Biochemist: The target is an SH3b domain-containing protein from Devosiaceae.

Target sequence: MFVLHAHPGRARPISLALLGLLAGFAAQPAPVLAQDNPSGLKLPRFVSTRSNPINVRVGPGTKYDIAWNFVVSGVPVEIIQEFDTWRKIRDVEGDEGWVHQSLLVGNRIGYATPLLANGEVTMHSGKSEGSGIRARLAPGVRVTISACDGTWCNIAASQAGERSTYSGWVRQEELWGVYPDEEFD

Starting minibinder: MDDGVKVKDIRIEDFGEFVRYVIRFEKNGKNYAIFVEYLKKDDYADLNIFEYSLGKELLLKYLLKERLSREEAIEKFKELVDEVVKNVQ

Structural biologist: All structures and effects on binding here are a model's predictions, presumably reasonable but not measured.

Biochemist: What do the binder mutations F15->V and L60->I do in the first round?

Structural biologist: Predicted affinity is about unchanged, so the start remains the baseline. V15 loses most of phenylalanine's contact with target R50, S102 and L103, while I60 settles against target A11, N69 and V71. These effects may cancel.

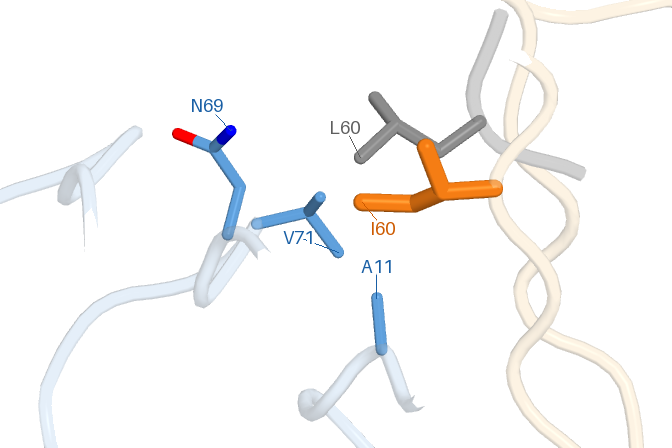
L60->I beside target A11, N69 and V71, with the old side chain gray, the new one orange and target residues blue. Each close-up shows one of several predicted models, with close polar atoms joined by dashes; only those that persist from model to model count as bonds in the text.

Biochemist: What about V22->Y with D46->S?

Structural biologist: Predicted affinity decreases sharply, and neither is kept. No reliable pose emerges. Serine cannot maintain D46's salt bridge to target R57, and tyrosine might crowd target N52 and P53; either could be responsible.

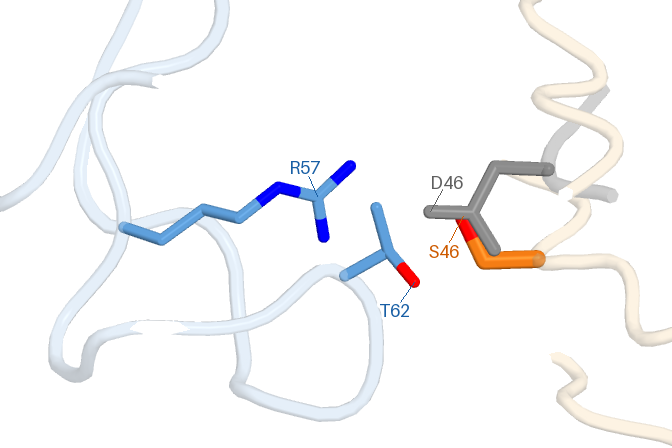
D46->S with target R57 and T62.

Biochemist: And V22->L with F50->S?

Structural biologist: Predicted affinity decreases, so the baseline stays. The pose shifts, and although L22 meets target P53, S50 loses the ring's contacts with target P53, N69 and V71. That lost nonpolar surface is a plausible cause.

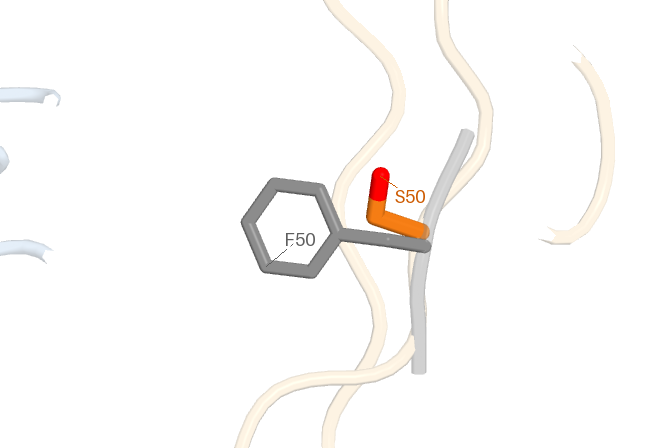
F50->S, with the old binder laid onto the new pose.

Biochemist: How does R20->H fare?

Structural biologist: It increases predicted affinity and becomes the baseline. Histidine keeps the contact with target L103 but gives up hydrogen bonds to target S51 and the backbone of N52 and P53. Binder R11 now bonds to that serine and F15 rests against it, so the shorter side chain may leave its neighbours more room.

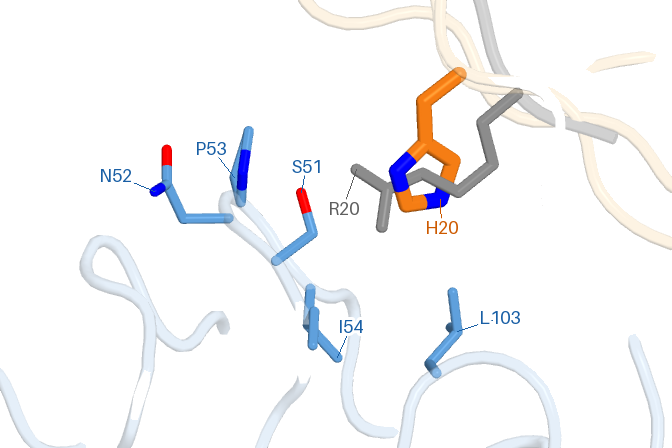
R20->H among target S51, N52, P53 and L103.

Biochemist: What happens with F15->R and V22->K?

Structural biologist: There is a large decrease in predicted affinity, and both are dropped. The pose is uncertain, but charges may be unwelcome where F15 lay against target R50, S51, S102 and L103, and V22 against target P53.

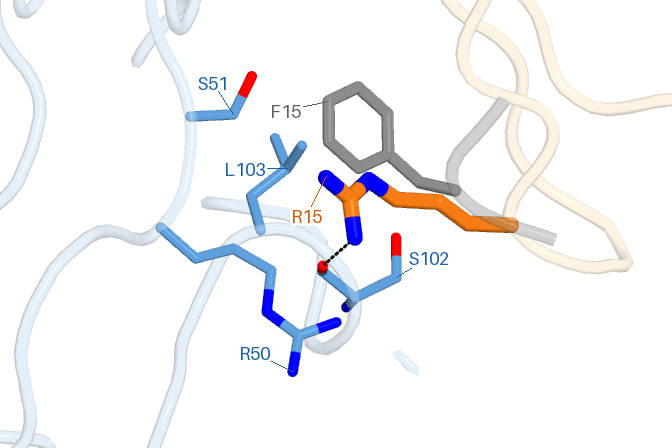
F15->R near target R50, S51, S102 and L103.

Biochemist: And F18->K with E37->D?

Structural biologist: Predicted affinity decreases steeply, leaving the baseline in place. With no dependable pose, I can only infer why. Lysine replaces a ring touching target T62, W86, H100 and L103, and aspartate may be too short for E37's bonds to target N55 and R57.

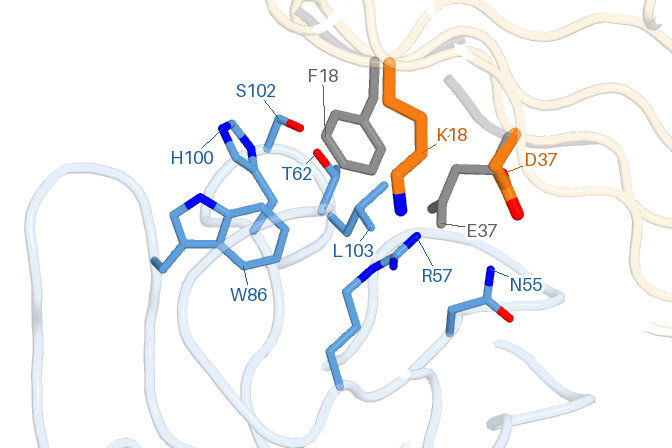
F18->K and E37->D laid onto the earlier pose, with target N55, R57, W86 and H100.

Biochemist: What does E37->R do alone?

Structural biologist: It greatly decreases predicted affinity and is discarded. The binder cannot be placed confidently. Glutamate offered a hydrogen bond to target N55 and a salt bridge to target R57, which arginine would probably repel.

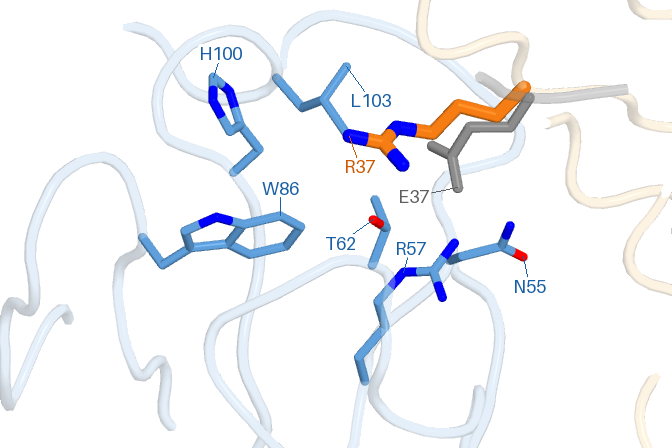
E37->R laid onto the earlier pose, near target N55 and R57.

Biochemist: How about N48->Q with L59->P?

Structural biologist: Predicted affinity increases, and both join the baseline. The longer Q48 hydrogen-bonds to target N55, which asparagine only grazed. P59 meets target N69 and V71, whereas leucine had no steady partner. The pose shifts, and binder E57 gains hydrogen bonds to target Y111 and the V71 backbone. Proline may favor that loop shape, but neither mutation can be credited alone.

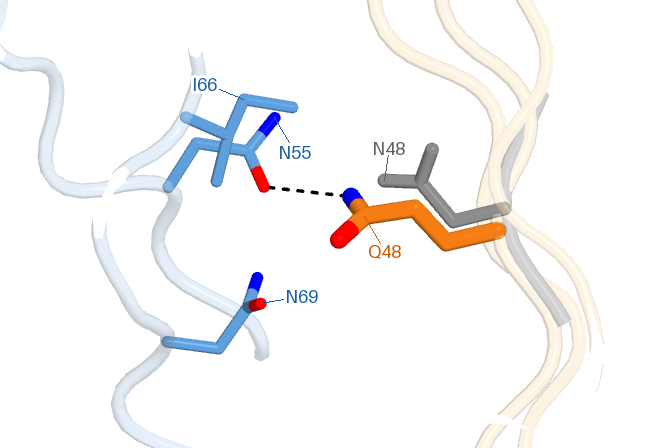
N48->Q with target N55, I66 and N69.

Biochemist: What comes of P59->V and K65->S?

Structural biologist: Predicted affinity holds level, so neither is adopted. V59 retains target N69 but loses V71, S65 lets go of target I66, and binder E57's new hydrogen bonds disappear. The contacts don't explain why this costs so little.

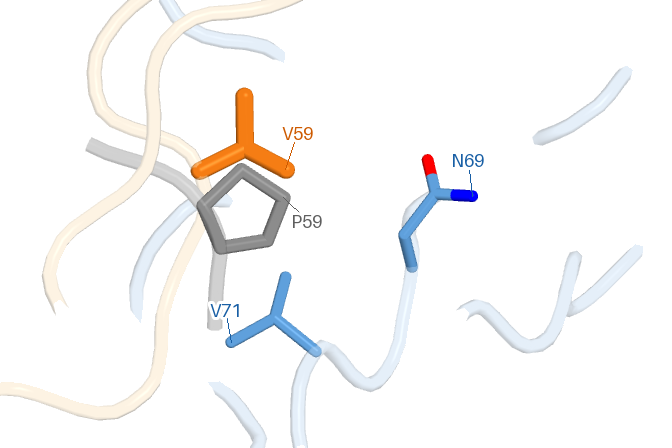
P59->V beside target N69 and V71.

Biochemist: And the single mutation F35->V?

Structural biologist: Predicted affinity decreases, so F35 stays. Valine still touches target P53 but no longer N55, suggesting that the larger ring is needed to span both.

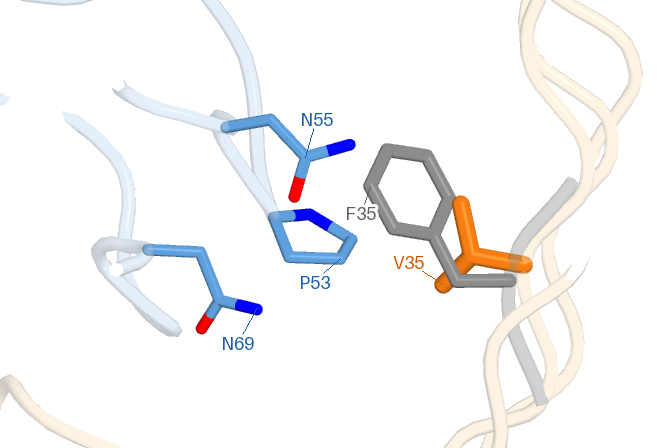
F35->V with target P53, N55 and N69.

Biochemist: What does a round with F18->L and K65->I give?

Structural biologist: An increase in predicted affinity, and both are carried forward. L18 keeps target H100 and exchanges T62 and W86 for L103. I65 loses lysine's contact with target I66, including a backbone hydrogen bond, but binder Q48 now touches that residue and F35 reaches target I54. The overall fit may improve, though the mutations' contributions can't be separated.

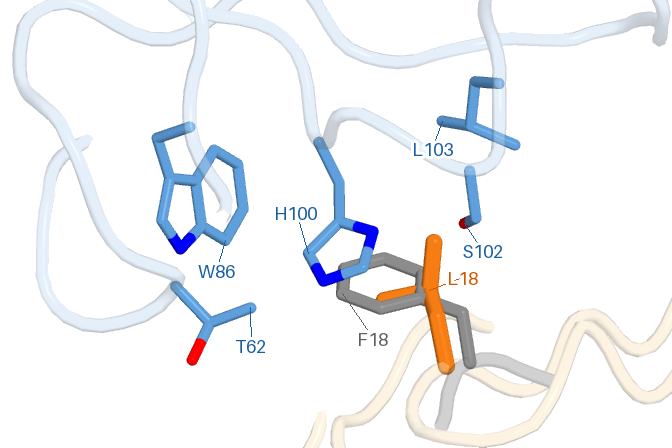
F18->L among target T62, W86, H100 and L103.

Biochemist: What about L39->S with D42->I?

Structural biologist: Predicted affinity hardly moves, and the baseline stands. S39 still touches target T62, while binder positions 42 and 44 lose their hydrogen bonds to it. Those bonds appear dispensable, perhaps because water can replace them.

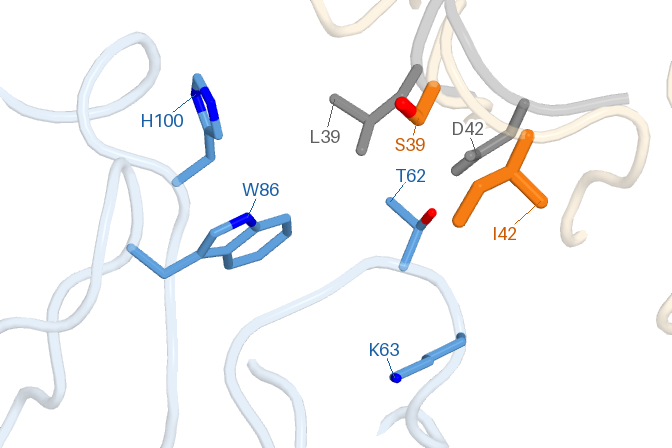
L39->S and D42->I near target T62 and K63.

Biochemist: And K56->E?

Structural biologist: Predicted affinity is much the same, so K56 remains. Either side chain only brushes target V71 and V72, which may be why reversing the charge matters little.

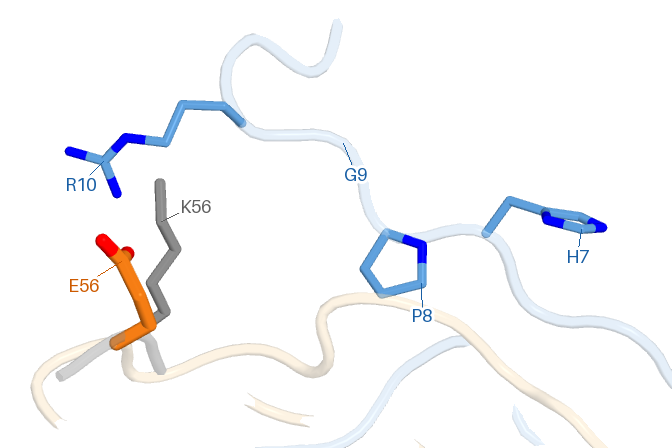
K56->E with target H7, P8, G9 and R10.

Biochemist: How do R24->K and F50->K fare?

Structural biologist: They decrease predicted affinity and are set aside. In a shifted pose, K24 keeps the hydrogen bond to target N52 but loses the one to the V71 backbone. K50 bonds to target N69 instead of covering P53 and V71, probably a poor trade for a hydrophobic ring.

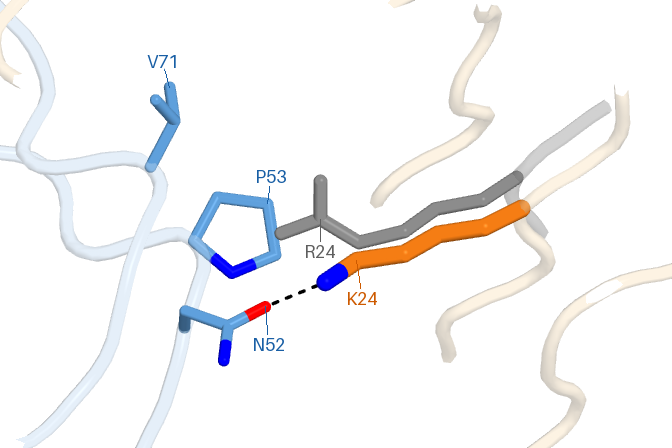
R24->K beside target N52, P53 and V71.

Biochemist: What follows from L39->E and K86->E?

Structural biologist: No real change in predicted affinity, and neither is kept. E39 adds a hydrogen bond to its contact with target T62, while binder Y62 loses one to target N69. Binder position 86, on the helix, has no steady target contact either way.

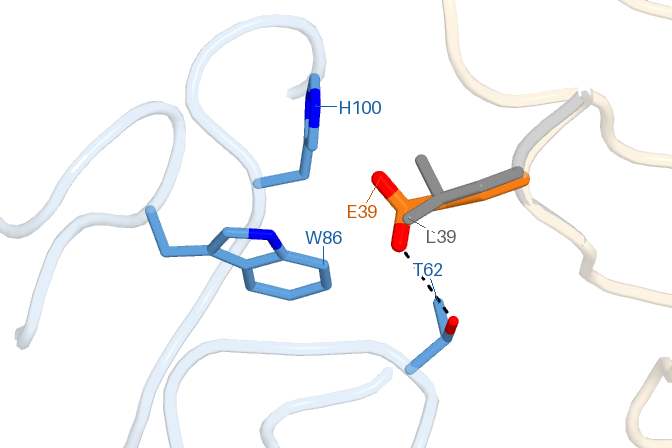
L39->E with target T62, W86 and H100.

Biochemist: And L39->G with L58->V?

Structural biologist: Predicted affinity stays near that of the baseline, which is retained. G39 only skims target T62, and V58 loses leucine's packing against target A11 and F70. Neither leucine seems essential.

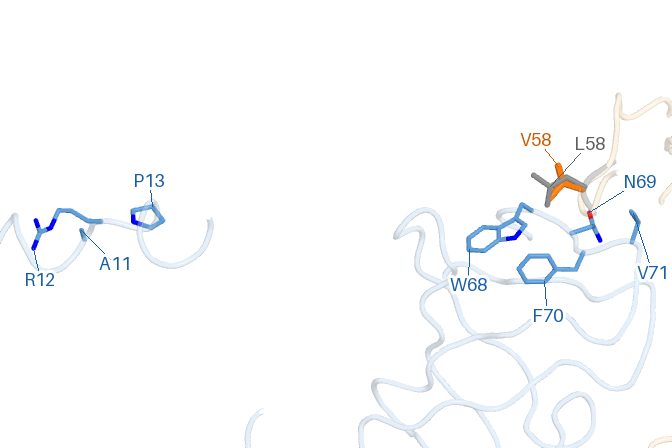
L58->V near target A11, W68, N69, F70 and V71.

Biochemist: What does R24->M do?

Structural biologist: It leaves predicted affinity essentially unchanged, so R24 stays. Methionine gives up the hydrogen bonds to target N52 and the V71 backbone at little cost, pointing to F50->K as the likelier problem in the earlier pair.

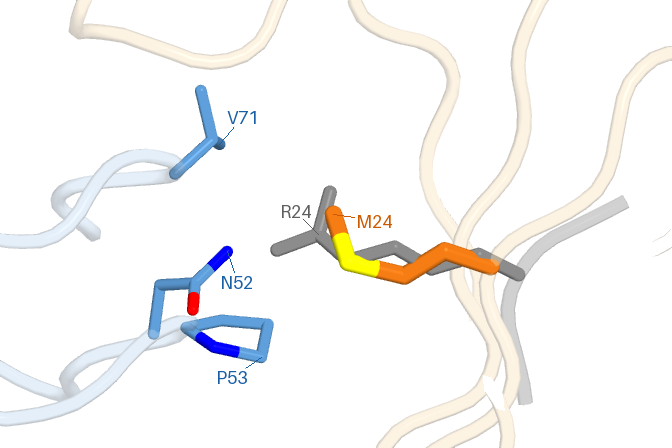
R24->M beside target N52, P53 and V71.

Biochemist: Which design is best overall?

Structural biologist: The one carrying F18->L, R20->H, N48->Q, L59->P and K65->I. Its predicted affinity is far above the start's, and its interface is modelled confidently.

Final sequence: MDDGVKVKDIRIEDFGELVHYVIRFEKNGKNYAIFVEYLKKDDYADLQIFEYSLGKELPLKYLLIERLSREEAIEKFKELVDEVVKNVQ

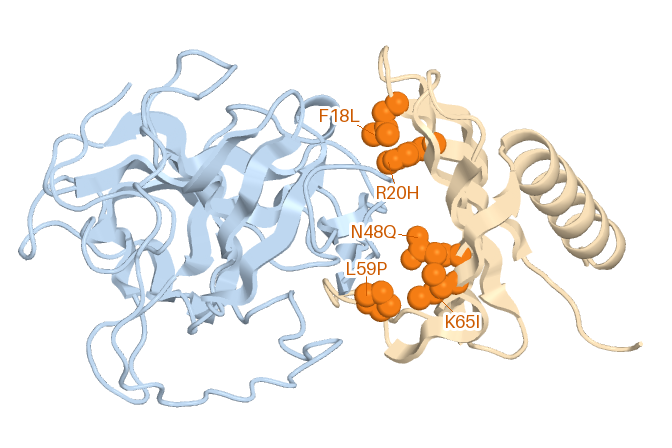
The final complex, with the target pale blue, the binder pale orange and side chains that differ from the start as orange spheres.

Biochemist: So what does this target want from a binder?

Structural biologist: The predictions favor acidic side chains facing target R57, most clearly binder E37 and probably D46. They also favor large hydrophobic rings over target P53: binder F35 and, judging from paired mutations, F50. Near target L103, binder position 20 does better with histidine than arginine. Binder Q48 with P59, reaching target N55, N69 and V71, and binder L18 with I65 are favored as pairs.

Binder positions 24, 39, 42, 56 and 58 look tolerant. The predictions argue against a positive charge at 37 or a small side chain at 35. Less certainly, they disfavor polar replacements at 50, bulk or charge at 22, and positive charges at 15 and 18.